Designing a Nanobody Against MoaD

A phenylalanine stands out in a surface loop of MoaD, a subunit of molybdopterin synthase and our target. It shares the site with other hydrophobic side chains, several charged ones and a glycine-rich tail. What should a nanobody offer such a surface?

Target sequence: MTKIHIPTPLRQYTGKQADVQVKGGTVGDALSDLTVKHPDLRRHLYTEEGKLRSFVNVYLNDDDVRYLQKEATAIKDGDSISIVPSIAGGGN

Starting nanobody sequence: QLQLVESGGGLVQAGGSMRLSCAASRNIDGYLMGWHRQAPGKQRELVAKIWVDLTDYADSVKGRFTISRDNTKNTVYLQMNSLKVEDTAVYYCAAKEGPDYWDYWGQGTQVTVSS

Backbone model:
Amino acid sequence: MTKIHIPTPLRQYTGKQADVQVKGGTVGDALSDLTVKHPDLRRHLYTEEGKLRSFVNVYLNDDDVRYLQKEATAIKDGDSISIVPSIAGGGN
Amino acid sequence: QLQLVESGGGLVQAGGSMRLSCAASRNIDGYLMGWHRQAPGKQRELVAKIWVDLTDYADSVKGRFTISRDNTKNTVYLQMNSLKVEDTAVYYCAAKEGPDYWDYWGQGTQVTVSS
Repeated sequence: MTKIHIPTPLRQYTGKQADVQVKGGTVGDALSDLTVKHPDLRRHLYTEEGKLRSFVNVYLNDDDVRYLQKEATAIKDGDSISIVPSIAGGGN
Repeated sequence: QLQLVESGGGLVQAGGSMRLSCAASRNIDGYLMGWHRQAPGKQRELVAKIWVDLTDYADSVKGRFTISRDNTKNTVYLQMNSLKVEDTAVYYCAAKEGPDYWDYWGQGTQVTVSS
């Protein structure tokens, strides 16, 4: 199982949970499992064409997955994924 | 695809208030929405932006302007208080989908602040 850390503005869509346990072999699988569990998140993470929104960053254990294999990046038990919006240029 | 139409602009005295509306042709939930403005002879500048309930403002309007949204009406608002002559501009609503640019733009609404 892998943990996804939910940014504060999206917690209204996860029943106020800061962390959601998910399954999958890749970052993409984990995000898909998250949006199956919490369908209202999907439109906030993905465009209608199914692409991750450009202002929504995804980290695997502090590494930006854009510099790894993006959504195809492999994950293992005990990994942490973080969703981090980049709207204010510097922070949550 | 996504069409944006601004309204609510006009003439207002300095120190006054005005509310702009941006009506979207469909659901804007999930989009990064923004208000931009362009004064005569100046480059267009971002004034305010909103994603979910996260907001950010240009320093020149911080504390005077408030961006908000009503997803049930597919509408974004800009409440402008304590207006100054320097706020005179055409105000544009925009929505961002892709990585580099604001993808969708309204036609703009004129705001004129008289002293």

All structures here are models, and the effects on binding are estimates that no experiment has tested. Numbering runs sequentially along each chain and follows no antibody scheme. Every round alters the parent sequence, meaning the best nanobody so far, and substitutions carry forward only when the variant outranks it.

In the starting nanobody, Arg26 of CDR1 forms a salt bridge with target Glu48, and the backbone of Gly98 in CDR3 hydrogen-bonds to target Ser54. What happens with Arg26 to Asn and Gly98 to Glu?

Prediction: The modelled interaction is about as strong as before, and the parent stays. The salt bridge disappears, while Glu98 keeps the backbone bond but sits near the like charge of target Glu49. That bridge appears dispensable here.

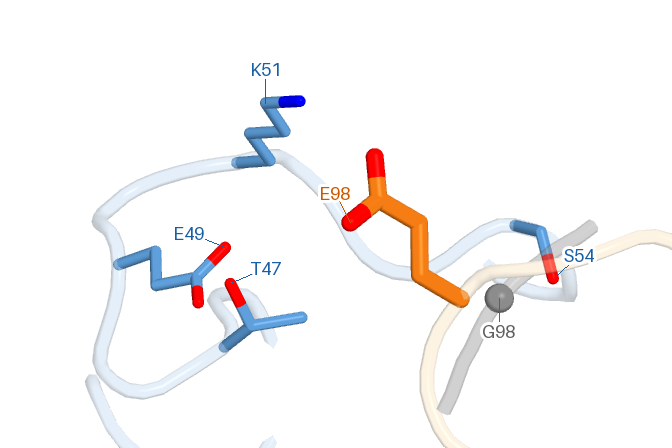
Gly98 to Glu, with the old residue in gray, the new one in orange, and target Thr47, Glu49, Lys51 and Ser54 in blue. Here and below, any dashes link polar atoms that lie close in one sampled model; a bond that most other predictions lack is treated as absent in the text.

The backbone of Gly30 in CDR1 bonds to target Arg53, while Lys49 in CDR2 rests against target Ile87 and bonds to its backbone. What do you expect from Gly30 to Asn with Lys49 to Ala?

Prediction: By the score, little changes. Asn30 lies against target Arg43, Ala49 only grazes Ile87, and other contacts with target Arg43, Thr47 and Glu48 vanish. The contacts do not explain why these losses are tolerated.

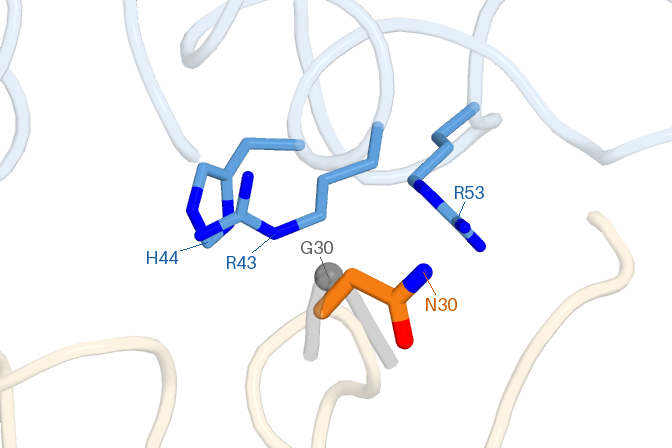
Gly30 to Asn beside target Arg43, His44 and Arg53.

Lys96 in CDR3 only brushes target Ser54 and Phe55. How does Lys96 to Gly fare?

Prediction: It outperforms the parent in silico and is carried forward. Gly96 has just a faint contact with target Arg53. Elsewhere, binder Tyr31 gains a hydrogen bond to target Glu48, and Gly98 loses its bond to Ser54. Perhaps a long, charged side chain is a poor neighbor for the Phe55 ring.

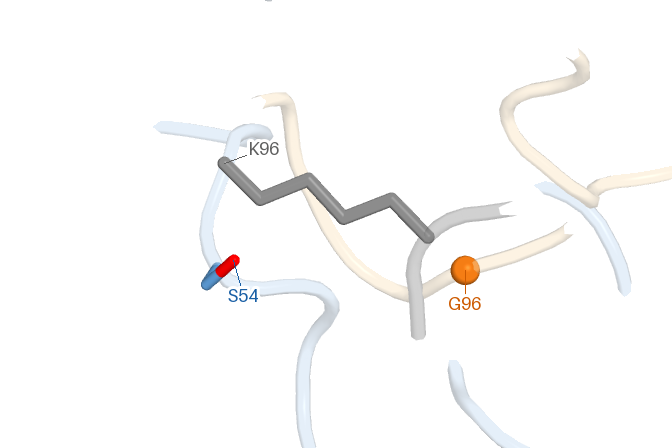
Lys96 to Gly, shown with target Ser54.

Trp51 in CDR2 nestles among target Leu10, His44, Phe55 and Pro85. Asp56, also in CDR2, skims target Ile87, Ala88 and Gly89, and Gly98 skims Ser54 and Phe55. What follows from Trp51 to Tyr, Asp56 to Tyr and Gly98 to Ser?

Prediction: The modelled interaction gets weaker. Tyr51 bonds to the His44 backbone and touches Phe55, Pro85 and Ile87, but no longer reaches Leu10. Tyr56 and Ser98 remain marginal contacts. The smaller ring at 51 may fill the hydrophobic patch less well, though no substitution is isolated.

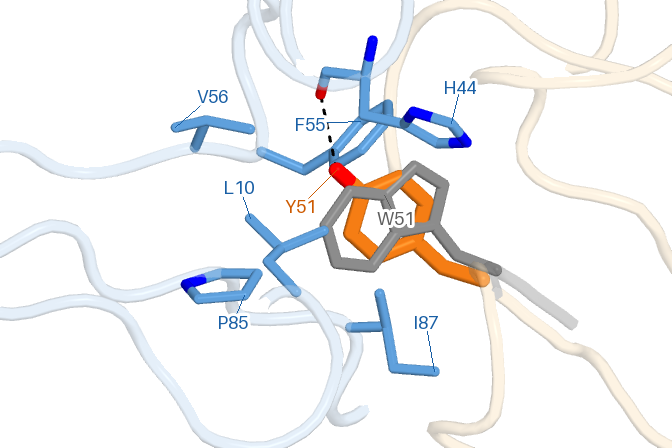
Trp51 to Tyr among target Leu10, His44, Phe55, Val56, Pro85 and Ile87.

Binder Lys49 still holds target Ile87, whereas Tyr101 in CDR3 has no lasting contact. What about Lys49 to Trp with Tyr101 to Ser?

Prediction: The pair is expected to hurt. Trp49 leans on Ile87 without the hydrogen bond, and Ser101 stays off the target. Since the Ala49 variant tolerates losing that bond, tryptophan's bulk or an indirect effect of Ser101 is a likelier cause.

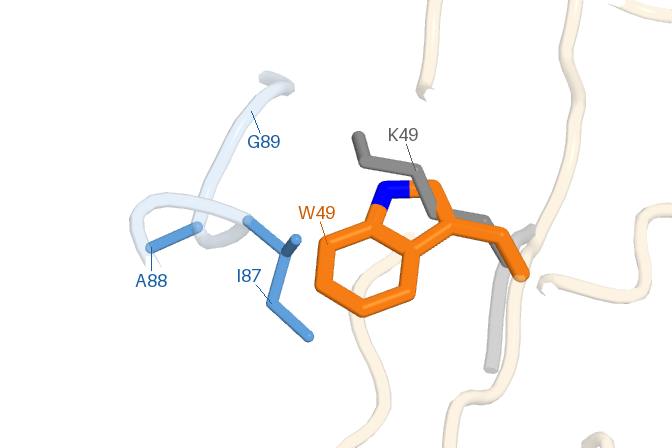
Lys49 to Trp next to target Ile87, Ala88 and Gly89.

Glu97 in CDR3 lies against target Thr47, close to the negative charge of target Glu49. Which way does Glu97 to Phe go?

Prediction: This variant is inferior by the score. Phe97 keeps the Thr47 contact and removes the meeting of like charges, so the contacts do not account for the result. A large nonpolar ring may simply be ill suited to this polar stretch.

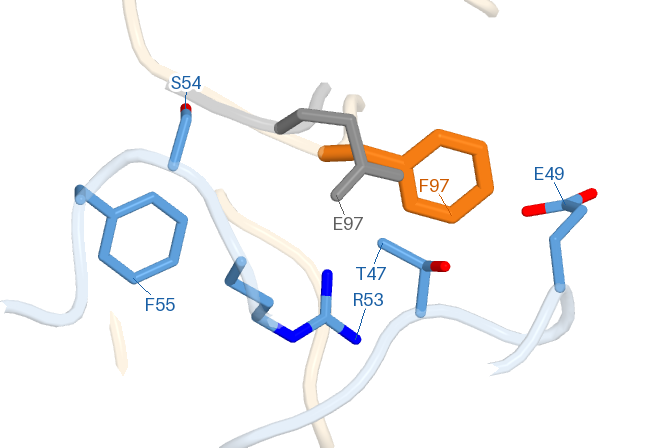
Glu97 to Phe with target Thr47, Glu49, Arg53, Ser54 and Phe55.

Consider binder Trp51 on its hydrophobic patch, Glu97 against target Thr47, and Gly98 just within reach of target Ser54 and Phe55. What comes of Trp51 to Ile, Glu97 to Gln and Gly98 to Tyr?

Prediction: The combination is computed to be highly unfavorable, and the nanobody cannot be placed reliably on the target. Losing the broad indole ring or crowding position 98 could be responsible, but there are no trustworthy contacts to inspect.

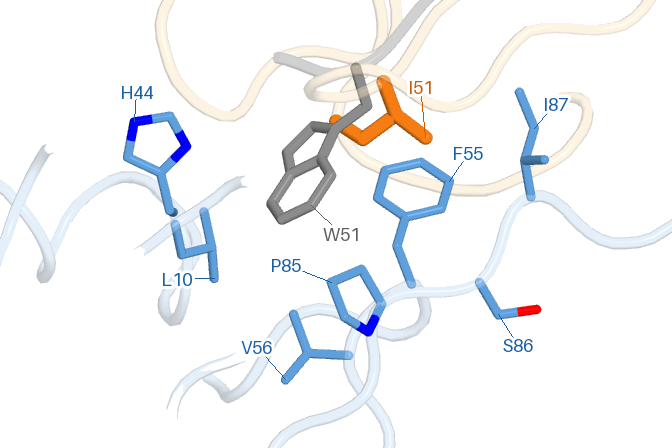
Trp51 to Ile, with target residues including Leu10, His44, Phe55 and Pro85.

Binder Asp56 lightly touches the target's tail, as Gly98 does target Ser54 and Phe55. Where do Asp56 to Ser and Gly98 to Trp lead?

Prediction: The variant underperforms badly in silico, again with no dependable arrangement of the complex. Trp51 is intact this time, so suspicion falls on the feature both rounds share, a large ring at 98.

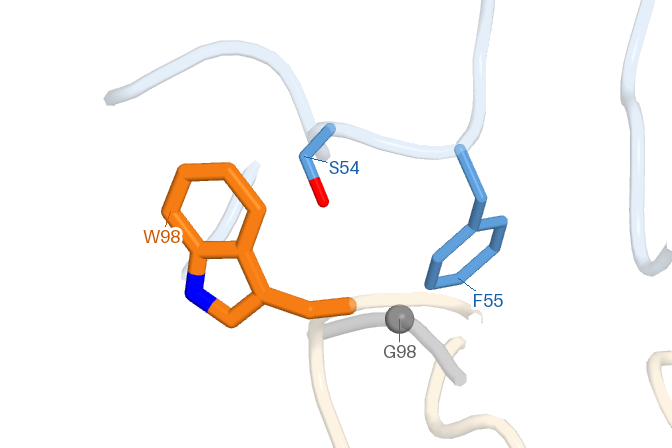
Gly98 to Trp alongside target Ser54 and Phe55.

Asp53 in CDR2 rests on target Pro9, and Pro99 in CDR3 has no persistent contact in the current parent. What is the effect of Asp53 to Thr with Pro99 to Ser?

Prediction: The modelled interaction gets stronger, and both substitutions enter the parent sequence. Thr53 only grazes target Pro9 and Gln12, while the Ser99 backbone bonds to target Ser54. Replacing proline frees a backbone amide and relaxes the loop, which plausibly permits that bond, although Thr53 may contribute too.

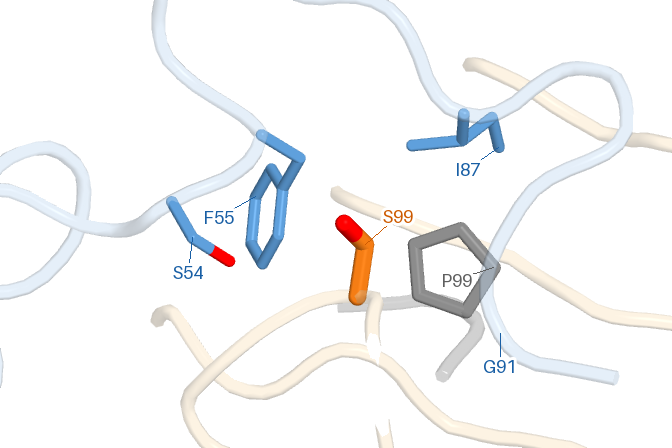
Pro99 to Ser near target Ser54, Phe55, Ile87 and Gly91.

Leu54 in CDR2 fits against target Pro9, Pro85 and Ile87. What does Leu54 to Tyr do?

Prediction: This single substitution is expected to hurt greatly. Tyr54 retains Ile87 but loses both prolines, and binder Asp56 loses a hydrogen bond to the backbone of target Gly89. Branched leucine probably fits a space that a long, flat ring cannot.

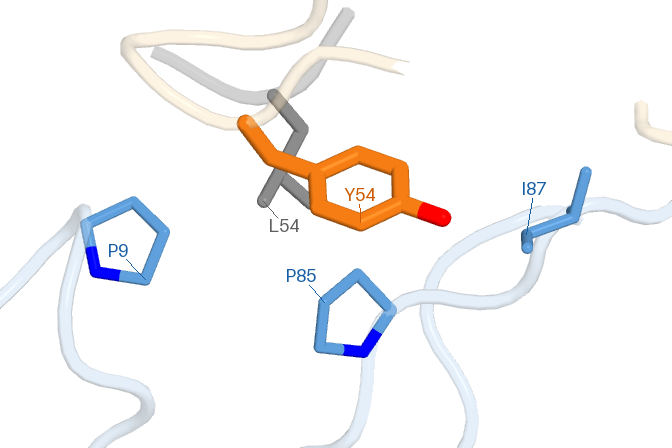
Leu54 to Tyr with target Pro9, Pro85 and Ile87.

Back in CDR1, Arg26 pairs with target Glu48, and Asn27 has no regular partner. How would you rank Arg26 to Leu with Asn27 to Tyr?

Prediction: By the score, it is inferior to the parent. Leu26 makes no lasting contact, and Tyr27 settles against target Arg43. The first round loses the same salt bridge without penalty, so the cost may come from placing two more hydrophobic residues at a charged edge.

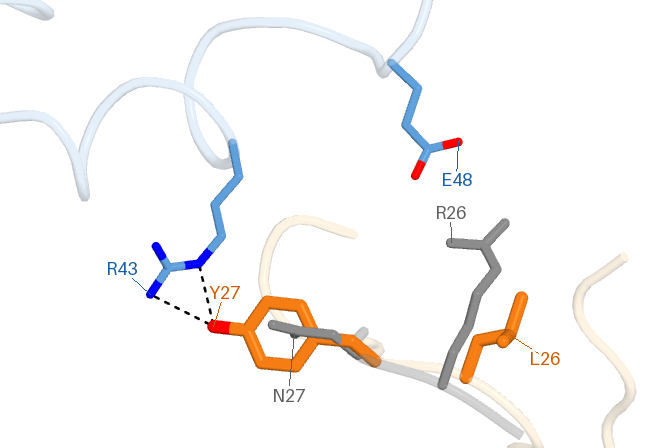
Arg26 to Leu and Asn27 to Tyr, with target Arg43 and Glu48.

Val52 in CDR2 sits on target Pro9, and binder Arg26 again starts out paired with Glu48. What results from Arg26 to Asn with Val52 to Phe?

Prediction: The modelled interaction gets much weaker. Asn26 disengages, while Phe52 reaches target Pro9, Leu10, Tyr13 and His44. Meanwhile binder Trp51 loses His44, Asp29 stops packing against target Arg43, and Gly30 loses its bond to target Arg53. As Asn26 is tolerated in the first round, the likely trouble is the new ring displacing its neighbors.

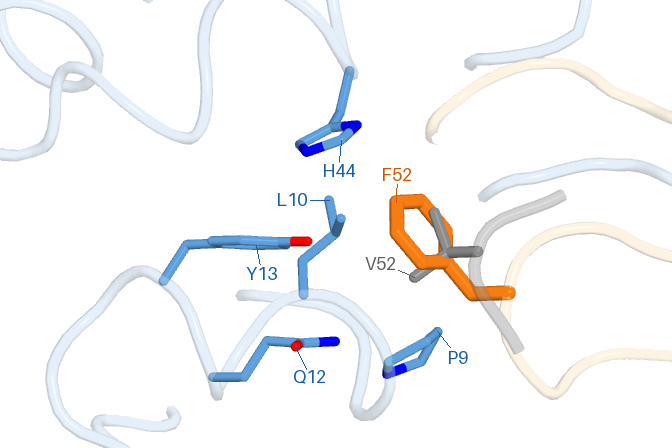
Val52 to Phe amid target Pro9, Leu10, Gln12, Tyr13 and His44.

Asp29 in CDR1 lies along target Arg43 and forms a salt bridge with it, while binder Thr53 brushes target Pro9 and Gln12. What if we make Asp29 to Tyr and Thr53 to Ile?

Prediction: Together they are computed to be very unfavorable. Tyr29 contacts target Arg43 and His44, and Ile53 contacts Pro9. The added packing apparently cannot replace the charge pair, though Ile53 could share the blame.

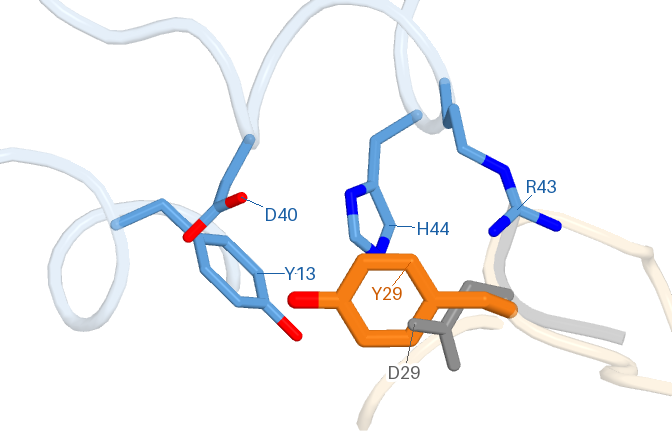
Asp29 to Tyr beside target Tyr13, Asp40, Arg43 and His44.

Binder Asp56 bonds to the backbone of target Gly89, Gly96 scarcely meets target Arg53, and the Ser99 backbone bonds to target Ser54. How do Asp56 to Tyr, Gly96 to Ile and Ser99 to Asp fare together?

Prediction: The variant is superior by the score and becomes the parent sequence. Tyr56 lies along target Ala88, Gly89 and Gly90, Ile96 meets target Phe55, and Asp99 keeps the backbone bond. Glycines leave their backbone open to a flat ring, and isoleucine offers Phe55 a nonpolar partner, so either contact could underlie the gain.

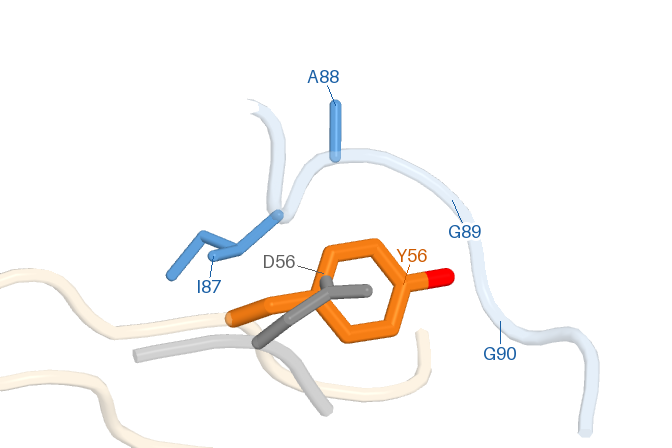
Asp56 to Tyr with target Ile87, Ala88, Gly89 and Gly90.

With binder Ile96 now against target Phe55, and Thr53 still grazing target Pro9 and Gln12, what do Thr53 to Asp and Ile96 to Gly bring?

Prediction: The pair underperforms in silico. Asp53 hardly reaches Pro9, Gly96 gives up Phe55, and binder Asp100 loses a hydrogen bond to target Ser54. This fits a preference at 96 for a hydrophobic side chain over none, and for none over lysine.

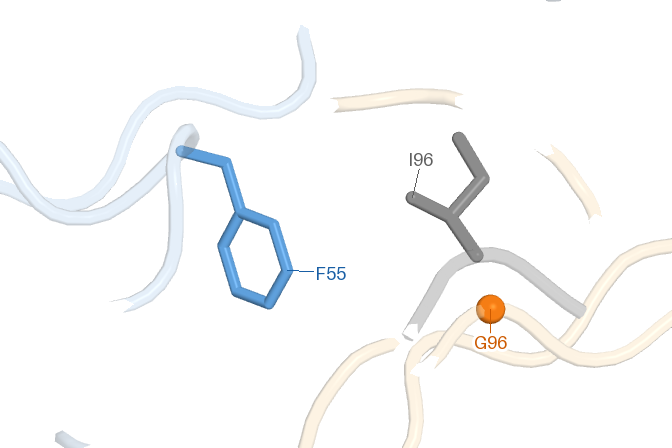
Ile96 to Gly, shown with target Phe55.

Binder Tyr56 covers target Ala88 through Gly90, and Thr53 remains at the fringe of Pro9 and Gln12. What about Thr53 to Asp with Tyr56 to Asp?

Prediction: These substitutions are expected to hurt. Asp53 keeps the same faint contacts, but Asp56 packs only against Ala88, and binder Lys49 loses a bond to the Gly89 backbone. A new salt bridge from binder Asp99 to target Lys51 seems insufficient to offset the reduced contact with the tail.

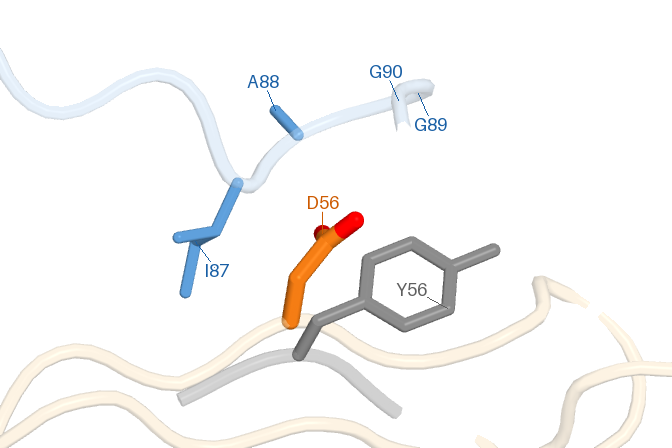
Tyr56 to Asp next to target Ile87, Ala88, Gly89 and Gly90.

Binder Asp99 bonds through its backbone to target Ser54, and Thr53 has its light touch on Pro9 and Gln12. What happens with Thr53 to Asp and Asp99 to Ser?

Prediction: The variant is roughly level in silico, so the parent is kept. Both positions retain their contacts, as makes sense for a bond that uses backbone atoms. Unless two effects cancel, Asp53 costs little, which points to Ile96 and Tyr56 as the meaningful losses in the previous two rounds.

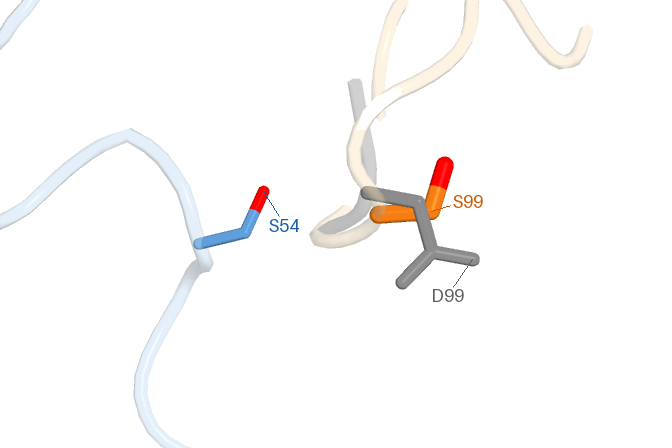
Asp99 to Ser alongside target Ser54.

Binder Leu54 now rests on target Pro85 and Ile87, while Gly98 hydrogen-bonds with target Ser54, including backbone to backbone. What do you expect of Leu54 to Phe with Gly98 to His?

Prediction: The result is far inferior by the score. Phe54 touches target Pro9 and Ile87 but not Pro85. His98 reaches target Thr47 and still bonds to Ser54, though the backbone pairing is gone. Both substitutions echo earlier difficulty with rings at these positions, and either could be responsible.

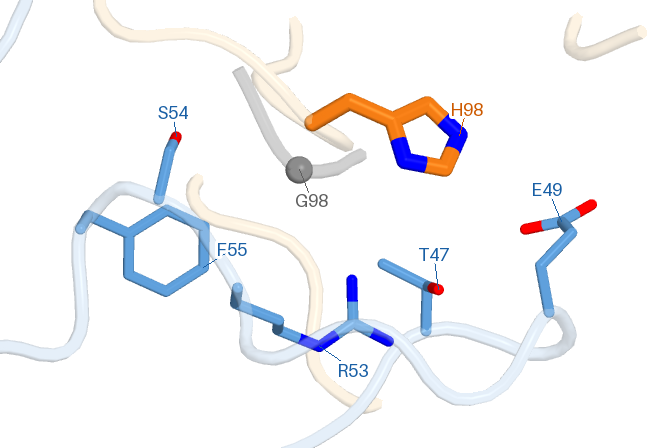
Gly98 to His among target Thr47, Glu49, Arg53, Ser54 and Phe55.

Binder Gly30 bonds through its backbone to target Arg53, as Gly98 does to target Ser54. Where do Gly30 to Ala and Gly98 to Arg take us?

Prediction: The modelled interaction becomes far weaker. Ala30 trades its bond for contact with target Arg43 and His44, which lose their packing with binder Asp29 and Trp51. Arg98 still bonds to Ser54, but the backbone pairing and binder Asp100's bond disappear. Crowding is plausible, though the tolerance of Asn30 and Glu98 in the starting design suggests that it depends on the side chain and its surroundings.

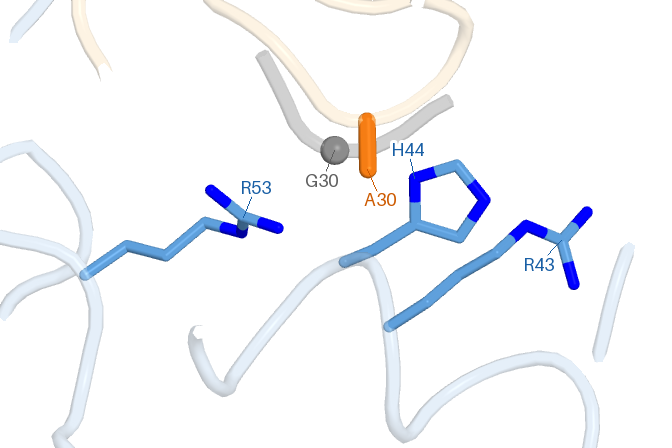
Gly30 to Ala near target Arg43, His44 and Arg53.

The best design overall is the parent sequence from round fourteen, which differs from the start by Asp53 to Thr, Asp56 to Tyr, Lys96 to Ile and Pro99 to Asp. It outperforms the start by a wide margin in silico, and its interface is predicted with moderate confidence.

Final sequence: QLQLVESGGGLVQAGGSMRLSCAASRNIDGYLMGWHRQAPGKQRELVAKIWVTLTYYADSVKGRFTISRDNTKNTVYLQMNSLKVEDTAVYYCAAIEGDDYWDYWGQGTQVTVSS

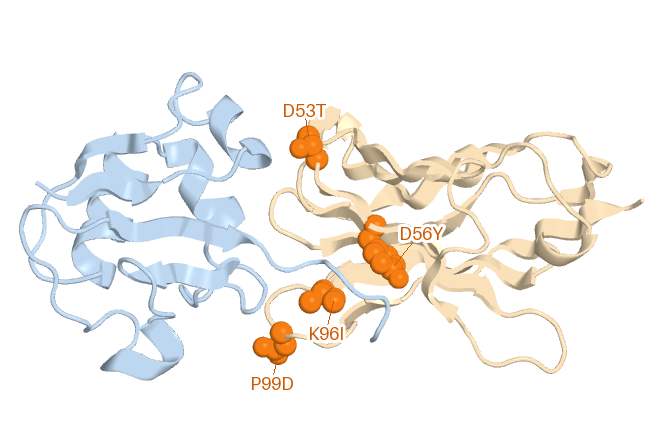
The whole final complex, with the target in pale blue, the binder in pale orange and the side chains that differ from the start as orange spheres.

So what does MoaD want from a binder? The predictions favor a closely fitted hydrophobic center. Binder Trp51 spans target Leu10, His44, Phe55, Val56, Pro85 and Ile87. Around it sit aliphatic side chains, with binder Leu32 and Ile96 on Phe55, Val52 on target Pro9, and Leu54 on Pro85 and Ile87.

At the edges, they favor an acidic residue at binder position 29 facing target Arg43, and tyrosine at 56 along the glycine-rich tail. CDR3 does best in the models when it offers its backbone to target Ser54, with glycine at 98 and serine or aspartate at 99. The polar contacts of binder Arg26 and Lys49 appear more negotiable.

The predictions disfavor lysine at binder position 96, tyrosine at 54 and phenylalanine at 97. Less directly, because the substitutions come in combinations, they argue against shrinking Trp51, placing rings at 49 or 52, or putting a ring or arginine at 98. On this modelled surface, extra bulk tends to be unwelcome wherever it disturbs the contacts already in place.